# Mutating a minibinder against a Hymenobacter glycosyltransferase

The target, a family 9 glycosyltransferase from Hymenobacter (possibly one domain of it): MRLQATEPLAGQWQLLLQQRQPGQLNVILHPRSRGSAREWGLDNFGQLARLLHQAGHRVFVTGTAAEGEELADWLKQNAAFLAADLTGQLSLPQFMAFIAAADGLVAGSTGPLHLAAALGRHALGLYPPIRPMHPGRWAPLGPHAKFMVFDKPNCEDCRQQPAACTCIRAIEAAAVAAQVAAWQPLSVG

The starting 64-residue binder: QRVGEAGNGSEYVPDYSPEERRDRLEAIEIALEEAIASGSEDPLYAFDRLLREYFDRLERRRNQ

Predicted structure:
């Protein structure tokens, strides 16, 4: 069983994604979680965007309008690495359609990750090892879904201070970029 | 760091049955439908919250 987008992607976004050349990937980064998951961190996502751009891939950032405002300085700092800033630009049905037409998505354990996995796209989830936030409870489900976790079994480091989680932030951006580089381009669906 | 997939039998990954996988995919669809129908100012946040609630229910049922 696979989730399908419920409406066609708006033409401007379809044309943007169709600019993908042979050997390029359309990669979505969804950096914020609105408190529902530990966050990998903006410095890490910026490094990932730079590495993917330098490898010739096309990088898109998604989020709500409020998240786009919160991230304004970060988006400006990293603008040279992005094919587009889509924060605040997509309704939820359009976000589903955009994911379904992209190659894949990188995020923490939030709804966007699970949507990408269920839509049959590459989905790379970033997780802390601490229970119950670990991937064993929240791993994305789909034919191209994978997770990365900082390998510290039985970690309790941030139990009392979730916002200070260092384990998820210790996942190296270069390692994430290497996983994304191994993705096979997917047909536009 | 470690890389894995759901169902691959690592210490980080549960071995979901086919039924458990279907239930979780269905929860995604239901949470999505409800979030869109809610009229929320922030449908993605509504979806995240609903999905967490449904996944929590499914995990509790699994442990019974």
């Amino acid at each position: 069983m696979r989730l399908q987008a419920t409406e066609p992607l708006a033409g401007q976004w379809q044309l943007l994604l169709q600019q993908r050349q042979p050997g390029q990937l359309n990669v979505i980064l969804h950096p914020r979680s609105r408190g529902s998951a530990r966050e990998w961190g903006l410095d890490n996502f910026g490094q990932l965007a730079r590495l993917l751009h330098q490898a010739g891939h096309r990088v898109f950032v998604t989020g709500t309008a409020a998240e786009g405002e919160e991230l304004a300085d970060w988006l400006k700092q990293n603008a040279a690495f992005l094919a587009a800033d889509l924060t605040g630009q997509l309704s939820l049905p359009q976000f589903m359609a955009f994911i379904a037409a992209a190659d894949g998505l990188v995020a923490g354990s939030t709804g966007p990750l699970h949507l990408a996995a269920a839509l049959g796209r590459h989905a790379l989830g970033l997780y802390p090892p601490i229970r119950p936030m670990h991937p064993g409870r929240w791993a994305p489900l789909g034919p191209h879904a994978k997770f990365m976790v900082f390998d510290k079994p039985n970690c309790e480091d941030c139990r009392q201070q979730p916002a200070a989680c260092t384990c998820i932030r210790a996942i190296e951006a270069a390692a994430v970029a290497a996983q994304v580089a191994a993705w096979q381009p997917l047909s536009v669906g | 760091q470690r890389v894995g997939e759901a169902g691959n039998g690592s210490e980080y990954v549960p071995d979901y049955s086919p039924e458990e996988r279907r239930d979780r995919l269905e929860a995604i669809e239901i949470a999505l439908e409800e979030a869109i129908a809610s009229g929320s100012e922030d449908p993605l946040y509504a979806f995240d919250r609903l999905l967490r609630e449904y996944f929590d229910r499914l995990e509790r049922r699994r442990n019974q």

The binder's short N-terminal strand pairs with the target's F147 to V149, and the following loop lies by target P135 and G136. Its two helices cover the target's L92, M96, G111, H114 and L115, with salt bridges to R34 and R137 nearby.

All structures and effects here come from computer prediction, with nothing measured. Each design is compared with the template, the best sequence so far.

## Y to L at position 12, P to G at 14, Y to D at 16

What happens when three loop rings are removed? Predicted affinity stays about level. Binder L12 gives up the tyrosine's hydrogen bonds and its packing on target P135, F147 and V149, while G14 and D16 contribute little. New contacts elsewhere, including binder R24 bonding to the target's A139 backbone, may compensate.

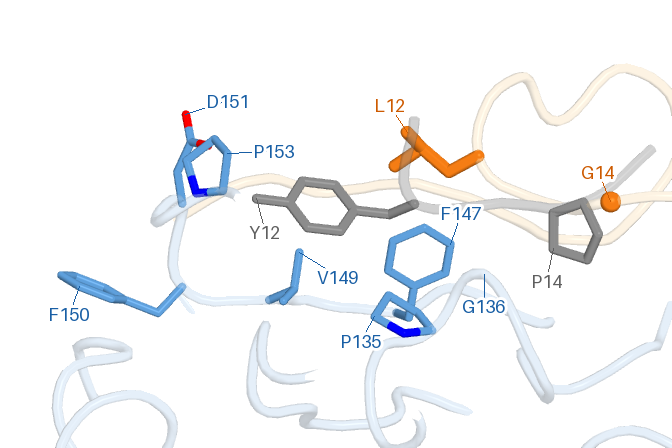
Y to L at 12 and P to G at 14 near target G136 and F147, with old side chains gray, new ones orange and target residues blue. Dashes in these pictures mark polar contacts in a single prediction; the text counts only contacts that most of the models share.

## I to V at position 28, E to R at 29, E to A at 33

How do these first-helix mutations fare? Computed binding holds steady. Binder position 28 only grazes the target with either residue, R29 trades target L3 for M1, and position 33 has no lasting contact.

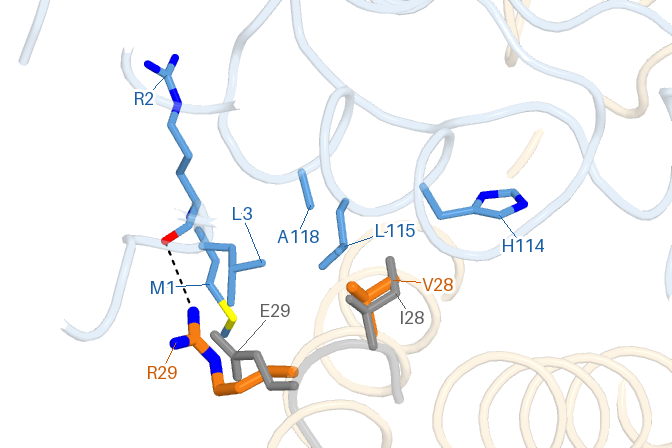
I to V at 28 and E to R at 29, with target M1, L3 and L115.

## V to D at position 13, E to R at 29, L to R at 50, R to K at 61

Does altering charge across the binder matter? Predicted affinity hardly moves. Binder D13 loses the valine's contact with target F147, R29 rests on target L3 as the glutamate did, and positions 50 and 61 remain outside the interface.

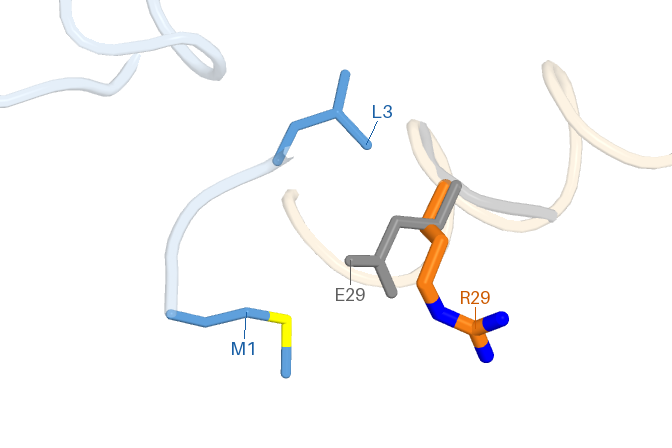
E to R at 29, beside target M1 and L3.

## Y to H at position 16, D to E at 42, L to M at 44

What comes of mutating both loops and the second helix? The design matches the template in silico. Binder H16 loses a hydrogen bond to the target's R137 backbone, and E42 exchanges a salt bridge with target R34 for contact with T64. Still hydrophobic, binder M44 keeps target F95 and P112 and adds L92, perhaps offsetting the losses.

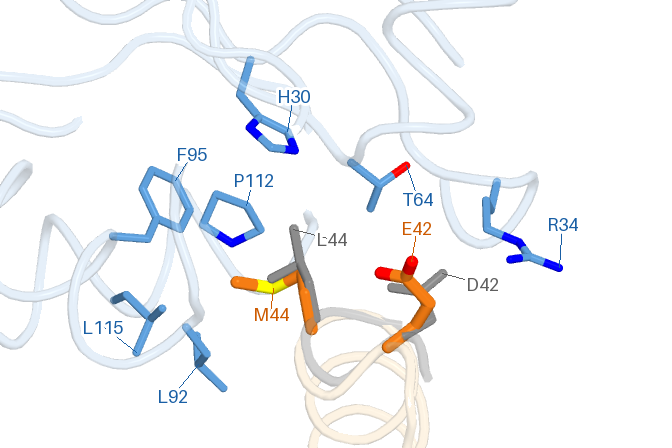
L to M at 44 and D to E at 42, with target R34, T64 and F95.

## E to S at position 11, I to T at 28, D to P at 48, F to K at 55

What do three polar substitutions and a helical proline do? Predicted affinity falls sharply. Binder P48 cannot make the aspartate's hydrogen bond to the target's G111 backbone, and may distort the helix. Binder K55 bonds to target H114 where a ring had packed, while S11 and T28 make no stable contact. The binder shifts and loses a strand bond to target F147, though no single mutation can be blamed.

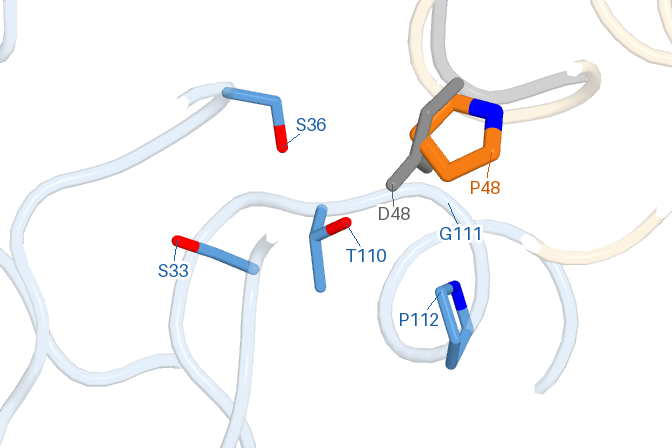
D to P at 48, near target T110, G111 and P112.

## E to K at position 5, Y to L at 45, D to N at 48

How does the binder respond to losing two acids and a ring? Computed binding is essentially unchanged. Binder K5 and L45 largely let go of target K146 and R34, respectively. Binder N48 preserves the bond to target G111, suggesting that it needs no negative charge.

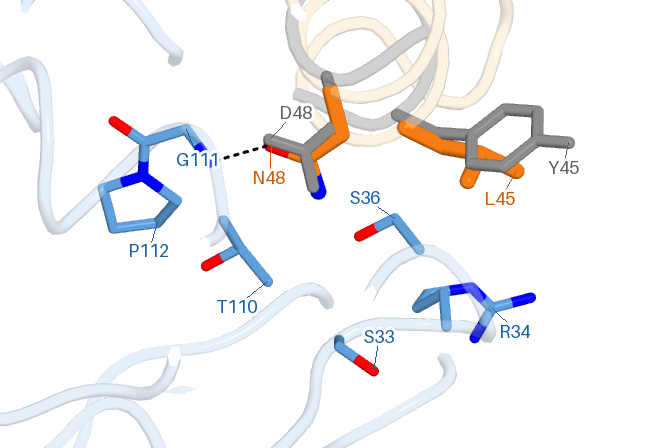
D to N at 48 and Y to L at 45, with target R34 and G111.

## E to K at position 5, I to L at 28, F to D at 47

What follows when this trio enters the template? The design underperforms badly in silico. Binder F47 had covered target G111 and L115; D47 scarcely reaches G111, and the binder repositions, even as its L28 meets target L115. The mutation at 5 was tolerated earlier, so a charge facing this hydrophobic patch is the likeliest cause.

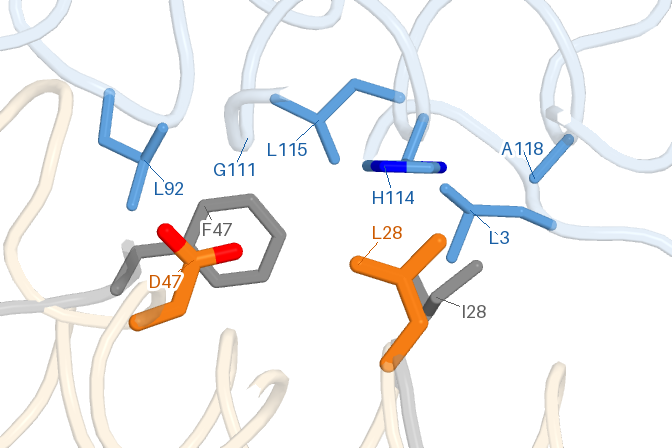
F to D at 47 and I to L at 28, with target G111 and L115.

## Q to E at position 1, V to M at 3, D to N at 48

Is the binder sensitive to these strand-region and helix mutations? Predicted affinity remains about the same. Binder E1 and M3 lose their predecessors' packing on target M148 and the neighboring helix, which seems dispensable. Binder N48 again bonds to target G111.

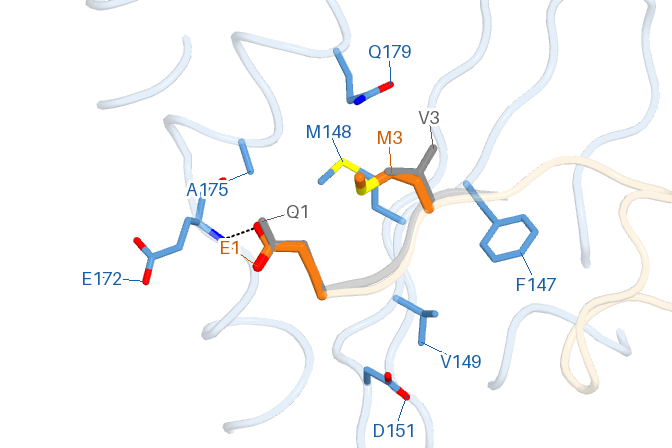
Q to E at 1 and V to M at 3, near target M148, A175 and Q179.

## Y to I at position 12, I to V at 36, L to D at 44, D to G at 48

Where do four mostly smaller side chains leave the design? Computed binding goes down. Binder I12 packs only on target H134 and F147, and V36 withdraws from target L92 and P93. Binder D44 leaves target F95 and P112 for T64, and G48 loses the G111 bond. Since leucine was tolerated at 12, the helical losses may matter more.

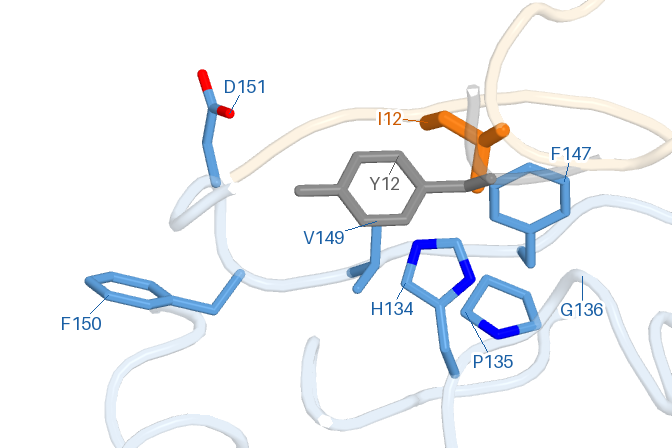
Y to I at 12, with target H134, F147 and V149.

## R to K at position 2, L to I at 25, I to L at 36, F to M at 55

What if each residue keeps its general character? The design performs on par with the template in silico. Binder K2 retains the salt bridge to target D151, and L36 still covers target L92 and P93. Binder I25 moves from target M1 to L141, while M55 keeps target W138 but loses H114.

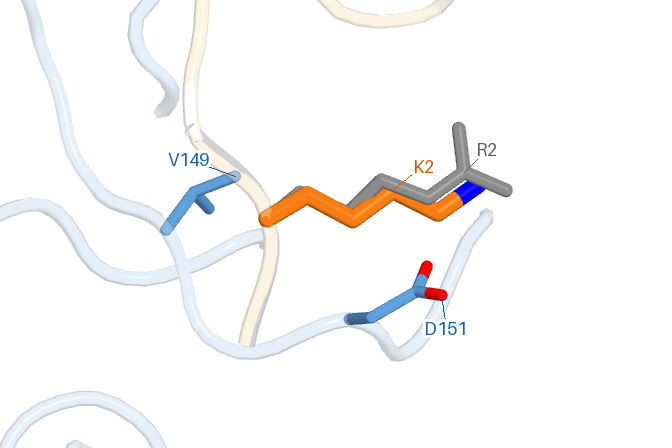
R to K at 2, beside target V149 and D151.

## R to K at position 2, R to N at 24, F to V at 47

How does the same lysine fare with different partners? This combination is predicted to impair binding severely. Binder K2 and N24 preserve their positions' contacts, but V47 only brushes target L92 and L115. Valine is probably too short to replace the ring over target G111.

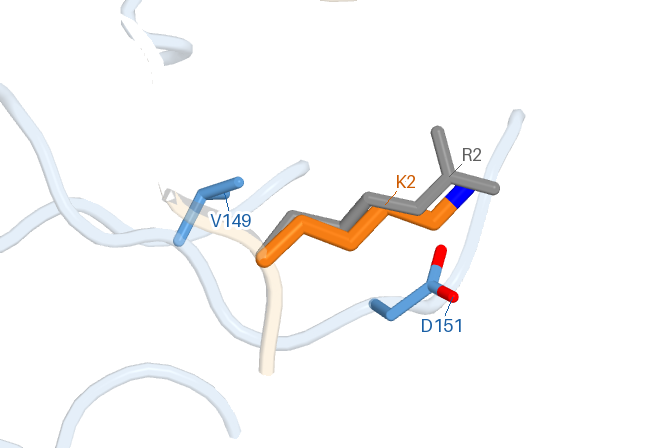
R to K at 2, with target V149 and D151.

## E to M at position 29, L to N at 32, Y to A at 45, F to H at 47

What is the effect of remodeling both helices? Predicted affinity falls steeply. Binder M29 adds target M1, and A45 still touches target R34. Binder N32 loses target L3 and L92 but stays against M96 and L115, while H47 keeps the phenylalanine's partners. Placing two polar groups on hydrophobic surface may be the cost.

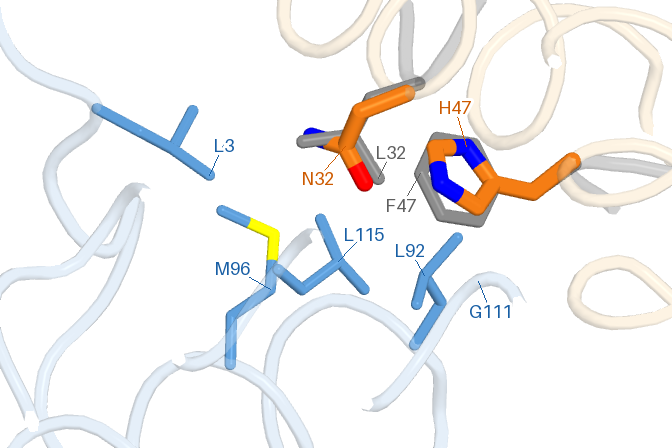
L to N at 32 and F to H at 47, with target M96, G111 and L115.

## S to P at position 10, R to T at 21, A to D at 35

What about three positions at the interface's fringe? Computed binding goes down a long way. Binder T21 settles on target L141, and D35 brings a charge against the target's hydrophobic L92. Binder P10 makes no lasting contact but may reshape the loop, since nearby Y12 loses hydrogen bonds to target D151 and K152. Those bonds were lost harmlessly before, so the cause remains uncertain.

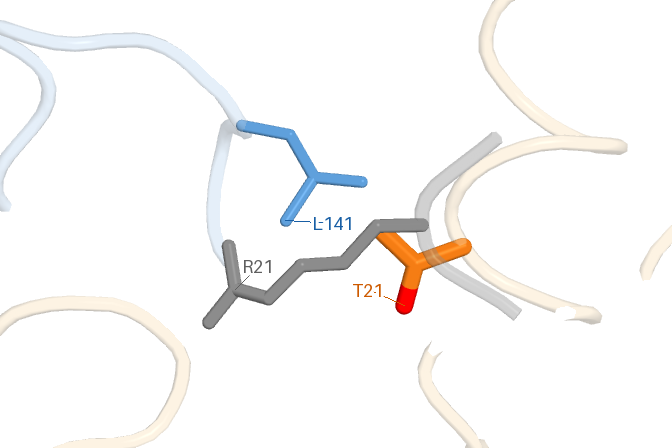
R to T at 21, beside target L141.

## Y to W at position 12, V to T at 13, E to R at 26, L to A at 32

What results from mutating the loop and first helix together? Predicted affinity rises, and this design becomes the template. Binder W12 drops the bonds to target D151 and K152 but extends its packing to H134 and P153, and T13 adds target P135. Binder R26 stays clear of the target, while A32 sheds most of the leucine's contacts. The broader ring plausibly helps, though it is never tested alone.

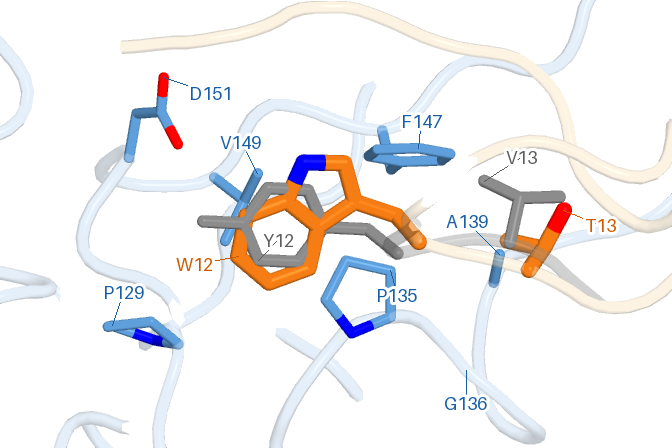
Y to W at 12 and V to T at 13, with target P129, P135 and F147.

## R to Y at position 2, I to V at 28, E to A at 29

How does the new template take these mutations? They are predicted to improve binding and are carried forward. Binder Y2 gives up the salt bridge to target D151 but packs on F147, V149 and D151, keeping its backbone bond to V149. Binder V28 stays on target H114 and A118, and A29 eases off target L3. Aromatic packing along the strand is a likely, unisolated contributor.

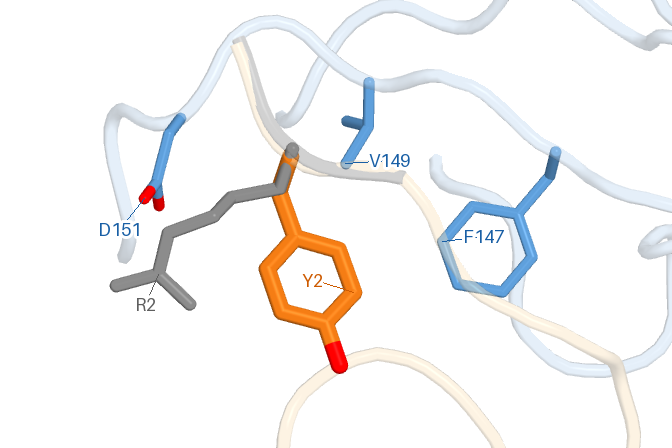
R to Y at 2, with target F147, V149 and D151.

## What does this target want?

The last design is the best overall, with far stronger predicted binding than the start and a confidently modelled interface. It carries Y2, W12, T13, R26, V28, A29 and A32: QYVGEAGNGSEWTPDYSPEERRDRLRAVAIAAEEAIASGSEDPLYAFDRLLREYFDRLERRRNQ

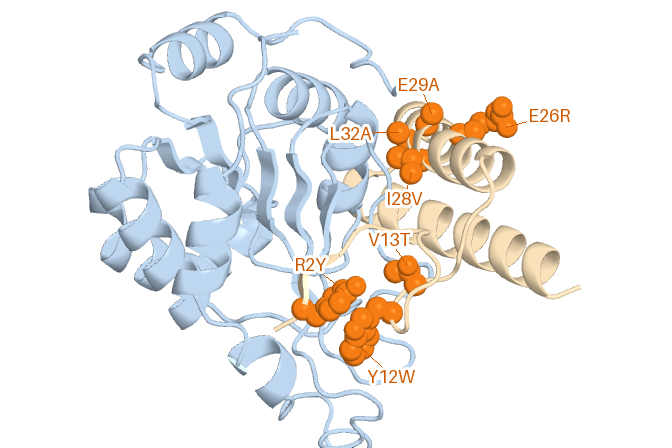
The final complex, with the target pale blue, the binder pale orange and mutated side chains as orange spheres.

The predictions favor large aromatics at binder positions 2 and 12, around target F147 and V149, with the strand's backbone pairing intact. They also favor phenylalanine at binder position 47, over target G111 and L115: every design replacing it fares much worse, albeit alongside other mutations.

Elsewhere on the binder, they favor hydrophobic residues at 36, 44 and 55, a nonpolar residue at 32, where alanine suffices, and D or N at 48 to bond with the target's G111 backbone. Position 29 accepts varied chemistry. The features to avoid, each seen only in combinations, are polar or charged groups at 32, 35, 44 and 47, lysine at 55, proline at 10 or 48, and glycine at 48.